This page follows a small binder made against a radical SAM core domain-containing protein from Archaea; the target sequence used may be only one domain of it. Radical SAM proteins typically use an iron-sulfur cluster and S-adenosylmethionine to start radical chemistry.

Target sequence: MLVSGWKEVSMVDVHGKTTFTLWLCGCNLRCPFCHNWRIAQGEGCFKLNREELIAEVDANSFLVDCFHITGGEPLIQWKELRNLLVDVRRYLPISLNSNLTLVKPLERVIEFLDHVATDLKVPPTELYGLPRESSIKLWKLFLDGLSIVSNYSIPLELRIPVSRGFKVEDIKPWIEEGIERINTDFYVVLNPLVGPPLTDPRDKEWCAEHCWPRNEVEKLKDLLKSLGIEKVIVKSYP

The starting design was an 81-residue, strongly acidic helical protein.

Starting design: MIEMLGDREFIKEVAEEFEEYGDFDEDFDPDNIYFTQIYFLAHFLEDILDYDDDDDAEVILEIAYDILEEMIEDRAKERRR

Here is the predicted structure of the unmutated complex.
Amino acid sequence: MLVSGWKEVSMVDVHGKTTFTLWLCGCNLRCPFCHNWRIAQGEGCFKLNREELIAEVDANSFLVDCFHITGGEPLIQWKELRNLLVDVRRYLPISLNSNLTLVKPLERVIEFLDHVATDLKVPPTELYGLPRESSIKLWKLFLDGLSIVSNYSIPLELRIPVSRGFKVEDIKPWIEEGIERINTDFYVVLNPLVGPPLTDPRDKEWCAEHCWPRNEVEKLKDLLKSLGIEKVIVKSYP
Amino acid sequence: MIEMLGDREFIKEVAEEFEEYGDFDEDFDPDNIYFTQIYFLAHFLEDILDYDDDDDAEVILEIAYDILEEMIEDRAKERRR
Repeated sequence: MLVSGWKEVSMVDVHGKTTFTLWLCGCNLRCPFCHNWRIAQGEGCFKLNREELIAEVDANSFLVDCFHITGGEPLIQWKELRNLLVDVRRYLPISLNSNLTLVKPLERVIEFLDHVATDLKVPPTELYGLPRESSIKLWKLFLDGLSIVSNYSIPLELRIPVSRGFKVEDIKPWIEEGIERINTDFYVVLNPLVGPPLTDPRDKEWCAEHCWPRNEVEKLKDLLKSLGIEKVIVKSYP
Repeated sequence: MIEMLGDREFIKEVAEEFEEYGDFDEDFDPDNIYFTQIYFLAHFLEDILDYDDDDDAEVILEIAYDILEEMIEDRAKERRR
């Protein structure tokens, strides 16, 4: 299993939780705002020493609330991941950060999951970083992924990357479509996209246009409230 | 891409070839990005066989083609130096 590393204690990867975090390499998306785009392409990756990881999980399990899997897209390596989770679940609850577009892999690991985090990437035609037709198809798979998470009653952290320059009225239909698929306990984290020098995004030109939102955060917060969603956190910058 | 998805036996043969080439246990070189890309390509090709819906399988195959195109383009850049 190809990973870029782990962190024994993190306070920043899941809202309101401390985590033992593992980053897996590879991704099937090309998000222009992605900060992990190097490991998503396979840069800085190494073969996981499973015994070393389990020893660190055992040693640090008292310090954290869950084992959090993230990176690029962890479900690319679902076979190896599933084998790891058989052991890790003995120590900690399992949290997965996934784009949920790989629905067959998701079905194979879903029984191990106690928590899911996912990005609601709206509009997907801009945020997936892929051709429009492919992005629309991937969006439909993402919606099916949300339904799978809901059918298993897994608590969900729904992250919304907030971009500059997209009208709330134009993204509203996408948000409504995503929310309609959620029938489990969830809360929303609004994540205002930031750019250089704070970050090194995949597409700096896209980020020059669409990072650093202004009133879009407040407009989106108001939209969510109008949809009856009260559990909304706005992520702050350092 | 639809014609390729209609020939699942062809897809299986391609996936088996890439899986063998991407064998991770003995020959993996983490400094060679092509090994990691072949590894991911093999995972995508194996997963195509599990999708019953042709539209879903087509999307996964498009991702596999994007990886292959990147590999071809990267090799072409190395030759141009």

It sat on the target mainly through its second and third helices, with a few contacts from the loops beside them. The middle of helix 2 laid Tyr39, Phe40 and Phe44 over the target's Leu2, Cys25, Gly26, Asn28 and Ile76. Around this greasy centre, acidic side chains faced basic ones: the binder's Asp25, Glu46, Asp50, Glu58 and Glu70 paired with the target's Lys47, Lys79, Arg108, Lys137 and Arg30. On helix 3, Val59 lay against Lys137, Leu138 and Leu141, and Glu62 hydrogen-bonded to Ser134.

All structures and all rankings here were computed, and nothing was measured in a laboratory. Each variant was compared with the working design, meaning the best design up to that point.

## Variant 1: p.Glu46Ala/p.Glu62Asp

This variant shortened two acidic positions, Glu46 on helix 2 to alanine and Glu62 on helix 3 to aspartate. It came out behind in the prediction, so the starting design remained the working design. Glu46 had formed a salt bridge with the target's Lys79, and Glu62 a hydrogen bond with Ser134. The variant's placement on the target was too uncertain to read new contacts. Alanine cannot pair with a lysine, and aspartate reaches less far than glutamate, so lost polar contacts may have contributed; the two changes were not separated.

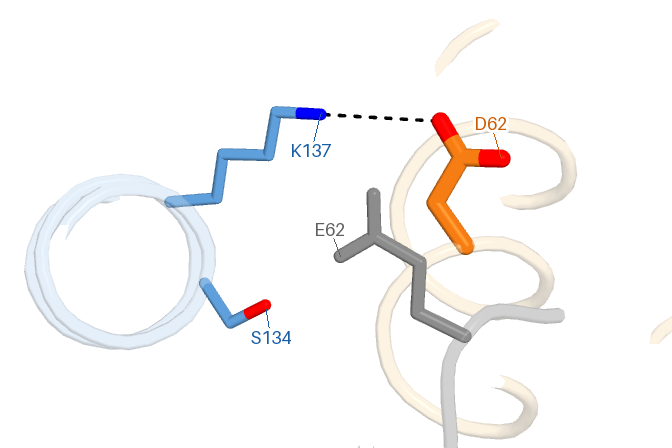
Close-up of p.Glu62Asp beside the target's Ser134 and Lys137, with the old side chain in gray, the new one in orange and the target's residues in blue. Each close-up shows one of several predicted models, with close polar atoms joined by dashes; the text counts only contacts that most of the models share.

## Variant 2: p.Glu46Ala/p.Tyr51Asp/p.Glu62Asp

The same two changes were joined by a third, Tyr51 to aspartate, in the loop after helix 2. The triple variant came out far behind in the prediction, and the working design stayed as it was. Tyr51 had rested against the target's Lys104. No reliable pose was available to show what Asp51 did. Since the pair without this change had fallen less far behind, Tyr51Asp seems to have added to the loss, perhaps because a small charged group gives up the broad contact of an aromatic ring.

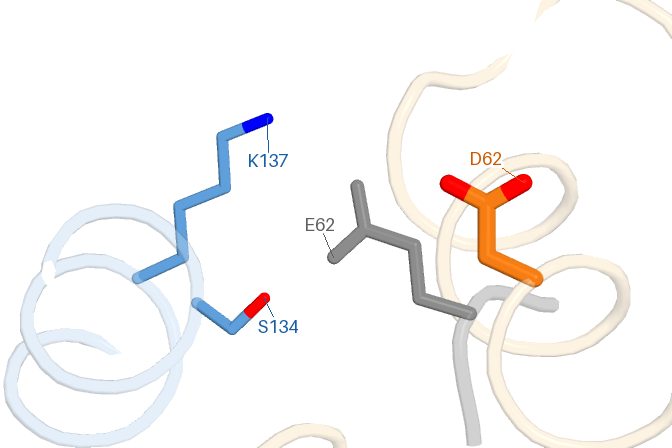
Close-up of p.Glu62Asp near the target's Ser134 and Lys137, with the variant laid onto the earlier design's pose.

## Variant 3: p.Phe44Tyr

One change was made, on helix 2: Phe44 became tyrosine, which adds a hydroxyl group to the ring. The variant came out behind in the prediction and was not carried forward. Phe44 had packed against the target's Asn28 and Ile76. The new side chain's contacts could not be read with confidence, so they do not explain the result. One possibility is that the added polar group was poorly accommodated in this version of the interface.

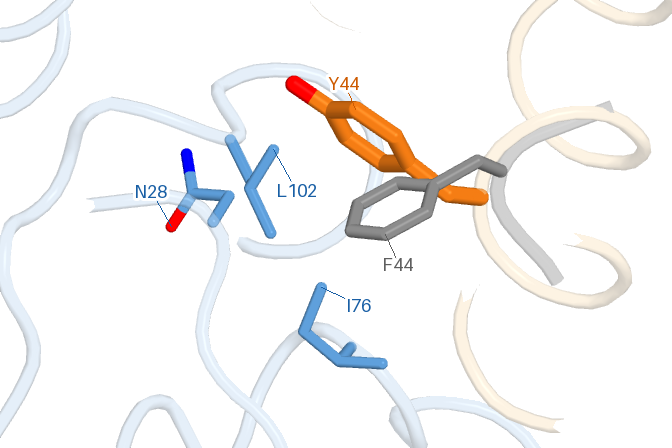
Close-up of p.Phe44Tyr with the target's Asn28, Ile76 and Leu102.

## Variant 4: p.Glu58Asp/p.Ile63Leu

Two conservative changes were made on helix 3, Glu58 to aspartate and Ile63 to leucine. Together they came out far behind in the prediction, leaving the working design unchanged. Glu58 had held a salt bridge with the target's Lys137, while Ile63 had packed against Asn28. The new pose was not dependable. Aspartate keeps the charge but is shorter, which may have weakened the pairing with Lys137; whether that or the reshaped side chain at 63 mattered more was not tested.

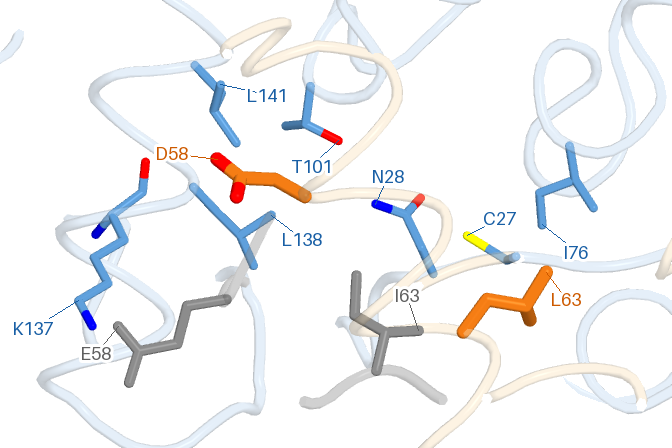
Close-up of p.Glu58Asp and p.Ile63Leu with the target's Cys27, Asn28, Ile76, Thr101, Lys137, Leu138 and Leu141, the variant laid onto the earlier design's pose.

## Variant 5: p.Tyr39Arg/p.Phe40Ile

Two neighbouring aromatic residues on helix 2 were replaced, Tyr39 by arginine and Phe40 by isoleucine. The variant came out behind in the prediction, and neither change was kept. Tyr39 had packed against the target's Leu2 and Gln77 and hydrogen-bonded to Gln77 and Glu80; Phe40 had covered Leu2, Cys25 and Gly26. No trustworthy pose showed the replacements at work. Losing two aromatic rings at once probably cost nonpolar contact, though the share of each change is unknown.

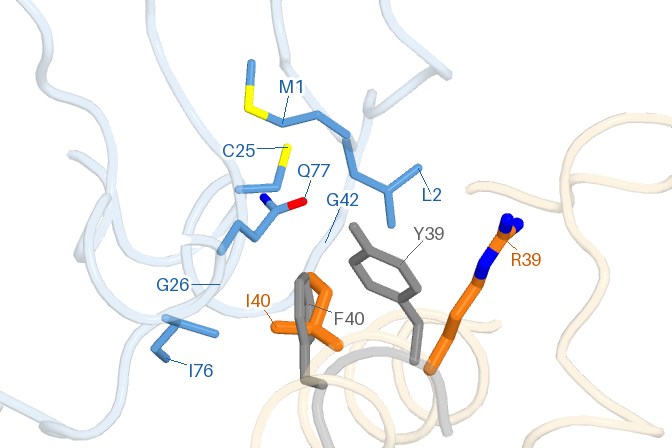
Close-up of p.Tyr39Arg and p.Phe40Ile with the target's Met1, Leu2, Cys25, Gly26, Gly42, Ile76 and Gln77.

## Variant 6: p.Ile33Lys/p.Thr36Ala

Near the start of helix 2, Ile33 became lysine and Thr36 became alanine. This pair came out ahead in the prediction, and both changes were carried into the working design. Ile33 had only packed against the target's Glu43; Lys33 kept that contact and added a salt bridge. Position 36 moved its contact from Leu2 to Gly42. Nearby, Phe40 now also touched Ile76, and Phe44 touched Leu102. Opposite charge at Glu43 offers a plausible reason for the gain, but the alanine was never tested alone.

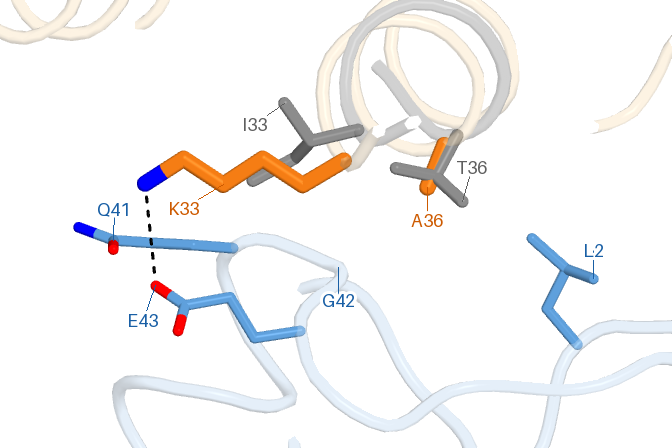
Close-up of p.Ile33Lys and p.Thr36Ala with the target's Leu2, Gln41, Gly42 and Glu43.

## Variant 7: p.Asp50Gly

At the end of helix 2, Asp50 was cut back to glycine, which has no side chain. The variant came out far behind in the prediction, and aspartate stayed in the working design. Asp50 had formed a salt bridge with the target's Arg108 and packed against Lys104. Although the variant's own pose was unclear, glycine cannot supply the negative charge, and losing it between two basic residues probably explains much of the drop.

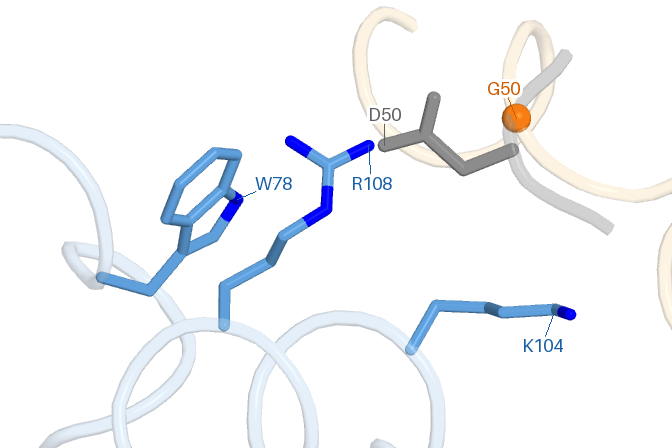
Close-up of p.Asp50Gly with the target's Trp78, Lys104 and Arg108.

## Variant 8: p.Asp31Ser/p.Glu46Ala/p.Ile60Met

Three changes came together: Asp31 to serine in the loop before helix 2, Glu46 to alanine on helix 2, and Ile60 to methionine on helix 3. The variant came out ahead in the prediction, and all three entered the working design. Asp31 had made no lasting contact, and Ser31 only grazed the target's Cys45. Ala46 gave up the salt bridge with Lys79, but the binder's Glu19 on helix 1 now paired with that lysine. Met60 packed against Leu102, where Ile60 had made only slight contact. Lys33 and Gln37 also gained contacts, with Gly42 and Gln41. The replacement partner for Lys79 may have softened the loss at 46, though no single change can be given the credit.

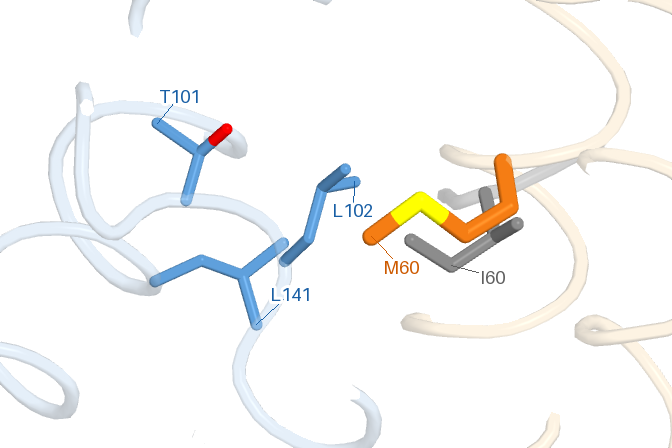
Close-up of p.Ile60Met with the target's Thr101, Leu102 and Leu141.

## Variant 9: p.Glu19Val/p.Phe40Leu

Glu19 on helix 1 became valine, and Phe40 on helix 2 became leucine. The variant came out level with the working design in the prediction, so neither change was adopted. Val19 dropped the salt bridge with the target's Lys79. Leu40 lost touch with Leu2 but kept Cys25, Gly26 and Ile76 and reached Gln77. Elsewhere, His43, Asp47 and Val59 gained packing contacts, while Lys33 and Tyr39 each lost one. These gains and losses may have roughly balanced.

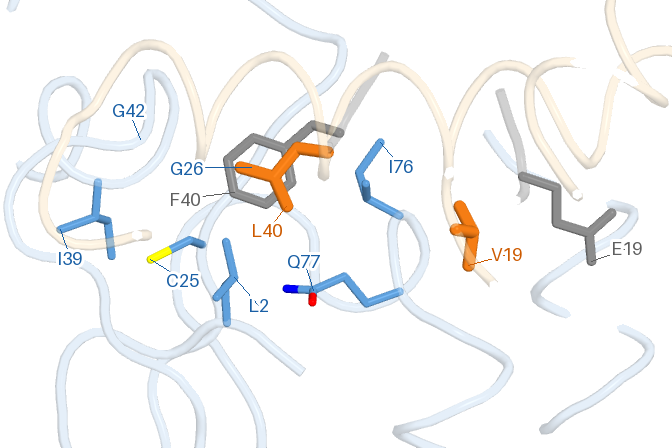
Close-up of p.Glu19Val and p.Phe40Leu with the target's Leu2, Cys25, Gly26, Ile39, Gly42, Ile76 and Gln77.

## Variant 10: p.Phe40Leu/p.Ile67Arg

Phe40 was again changed to leucine, this time with Ile67 on helix 3 changed to arginine. The variant came out ahead in the prediction, and both changes joined the working design. Leu40 packed against the target's Cys25, Gly26 and Gln77, giving up Leu2 and Ile76. Ile67 had hardly met the target; Arg67's side chain hydrogen-bonded to the backbone of Asn28 and lay along Arg30, despite the like charges. On helix 1, Glu16 now paired with Lys79, and Asp23's backbone hydrogen-bonded to Lys47. The longer, polar side chain at 67 may have helped by reaching a surface that isoleucine had left almost untouched.

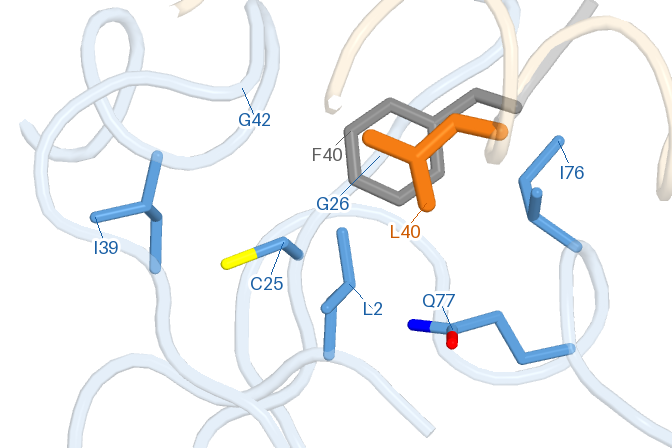
Close-up of p.Phe40Leu with the target's Leu2, Cys25, Gly26, Ile39, Gly42, Ile76 and Gln77.

## Variant 11: p.Gln37Ser/p.Tyr39Phe

On helix 2, Gln37 was shortened to serine and Tyr39 lost its hydroxyl group on becoming phenylalanine. This variant came out behind in the prediction, and the working design kept both original residues. Ser37 still hydrogen-bonded to the backbone of the target's Gln41. Phe39 still packed against Leu2, but the hydrogen bond from position 39 to the backbone of Met1 was gone, as phenylalanine has no polar group to make it. That loss may have counted, but Glu16's salt bridge with Lys79 and Arg67's hydrogen bond to Asn28 also disappeared.

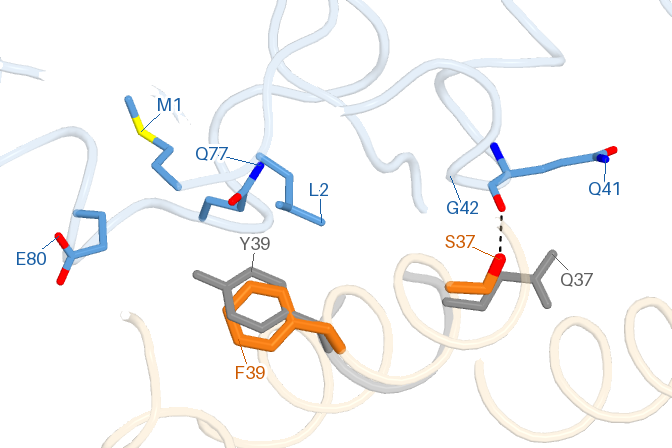
Close-up of p.Gln37Ser and p.Tyr39Phe with the target's Met1, Leu2, Gln41, Gly42, Gln77 and Glu80.

## Variant 12: p.Leu40Ser/p.Arg67Tyr

Both positions from variant 10 changed again, Leu40 to serine and Arg67 to tyrosine. The variant came out far behind in the prediction, so leucine and arginine stayed. Leu40 had covered the target's Cys25, Gly26 and Gln77, and Arg67 had touched Asn28 and Arg30. The new contacts could not be judged. Serine is smaller and more polar than leucine, so poorer nonpolar cover at 40 is a likely part of the loss, but the effect of Tyr67 was not isolated.

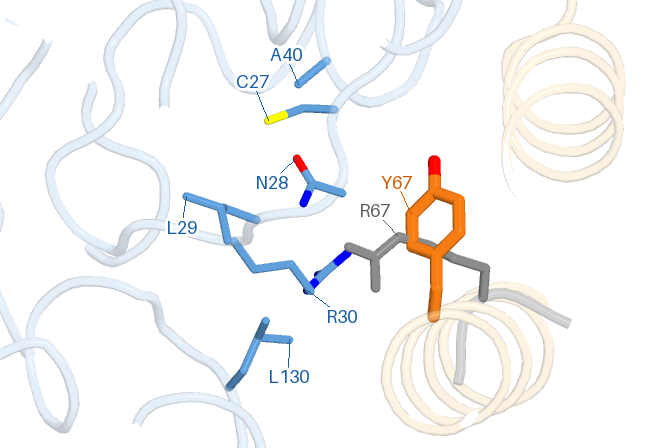
Close-up of p.Arg67Tyr with the target's Cys27, Asn28, Leu29, Arg30, Ala40 and Leu130.

## Variant 13: p.Phe44Tyr

Phe44 on helix 2 was changed to tyrosine once more, now in the updated working design. The variant came out ahead in the prediction, and Tyr44 was carried forward. It kept the same packing partners as Phe44: the target's Asn28, Ile76 and Leu102. Away from the change, Asp55 gained a salt bridge with Lys137, while Met60 lost its contact with Leu102. The direct contacts do not explain why this change had fallen behind earlier; the surrounding changes may have made the tyrosine easier to accept.

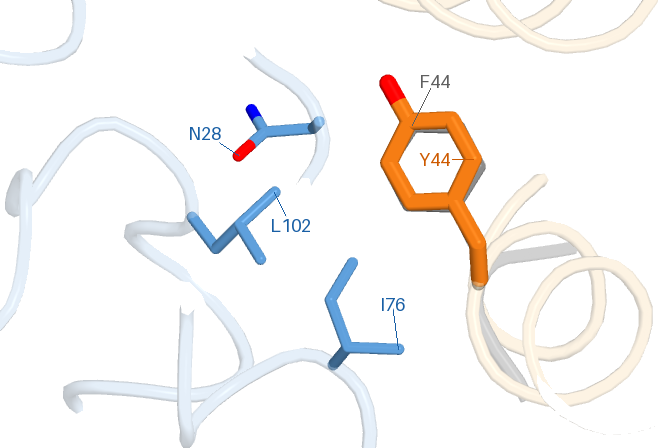
Close-up of p.Phe44Tyr in the updated design, with the target's Asn28, Ile76 and Leu102.

## Variant 14: p.Tyr51His/p.Asp56Ile/p.Met60Phe

Three changes were combined: Tyr51 to histidine in the loop after helix 2, and Asp56 to isoleucine and Met60 to phenylalanine on helix 3. The variant came out far behind in the prediction, and none was kept. His51 still packed against the target's Lys104, and Ile56 against Leu141. Phe60 gained contacts with Leu102 and Leu141, where Met60 had no steady ones. Yet Asp55 lost its salt bridge with Lys137, and Asp23's backbone lost its hydrogen bond to Lys47. Those polar losses may have outweighed the added packing.

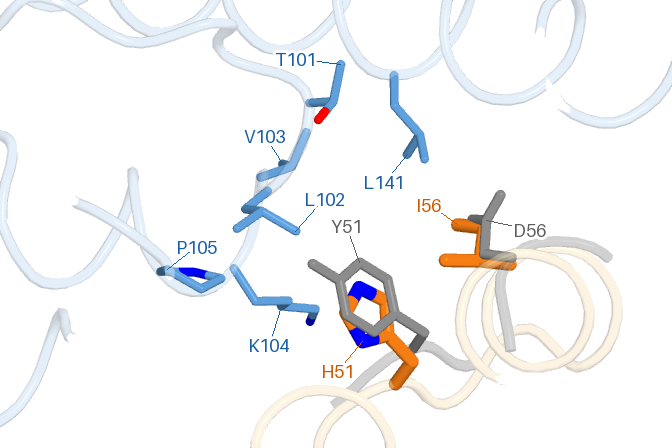
Close-up of p.Tyr51His and p.Asp56Ile with the target's Thr101, Leu102, Val103, Lys104, Pro105 and Leu141.

## Variant 15: p.Met60Phe

Here Met60 on helix 3 was changed to phenylalanine alone. It came out far behind in the prediction, and methionine stayed. Phe60 again packed against the target's Leu102 and Leu141, and Tyr51 gained a hydrogen bond to the backbone of Lys104. Asp55 again lost its contacts with Lys137. The bulkier ring may have disturbed this neighbouring charge pair, so more contact at one position did not mean a better interface overall.

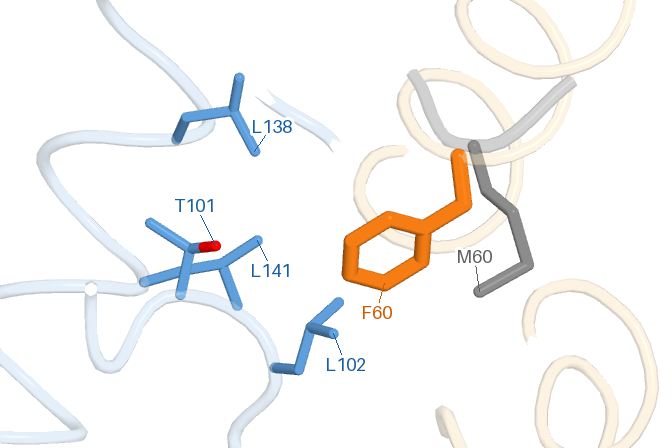
Close-up of p.Met60Phe with the target's Thr101, Leu102, Leu138 and Leu141.

## The best design

The best design was the one reached with variant 13. It carried p.Asp31Ser/p.Ile33Lys/p.Thr36Ala/p.Phe40Leu/p.Phe44Tyr/p.Glu46Ala/p.Ile60Met/p.Ile67Arg and came out far ahead of the starting design in the prediction.

Final design: MIEMLGDREFIKEVAEEFEEYGDFDEDFDPSNKYFAQIYLLAHYLADILDYDDDDDAEVMLEIAYDRLEEMIEDRAKERRR

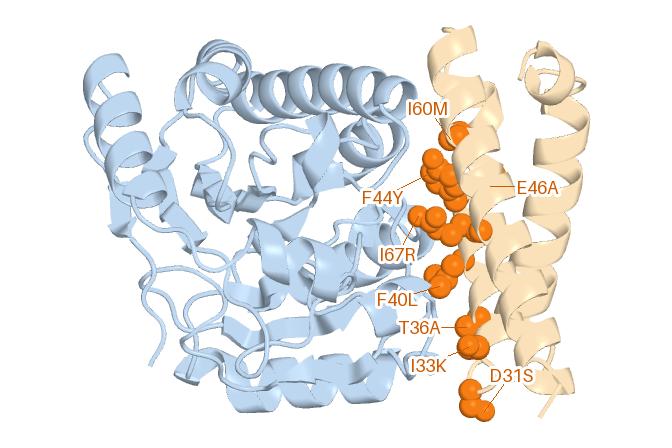
The whole final complex, with the target in pale blue, the binder in pale orange and the side chains that differ from the start shown as orange spheres.

## What this target wants from a binder

The predictions favored a nonpolar strip on helix 2 with charged and polar contacts around it. Position 40 wanted a nonpolar side chain over the target's Cys25 and Gly26: leucine served well, while serine appeared only in a pair that fell far behind. Tyrosine was the best residue seen at 39, though both replacements were tested alongside other changes. Position 44 suited an aromatic ring, but whether phenylalanine or tyrosine was preferred depended on the rest of the design.

The target's basic residues called for acidic partners. Asp50, facing Arg108 and Lys104, had the clearest support, since removing it alone was very costly. Keeping glutamate at 58, opposite Lys137, looked prudent, although its shortening was tested only together with a change at 63. Lys79 could be served from helix 1, so Glu46 was not essential in the later design. At Glu43 the need was reversed, and Lys33 fitted it.

On helix 3, Arg67 looked useful despite lying near the target's Arg30, though it arrived together with Leu40. Methionine was clearly favored over phenylalanine at 60. The changes to avoid were removing the charge at 50, putting aspartate in place of Tyr51, and adding bulk at 60 for the sake of extra contact.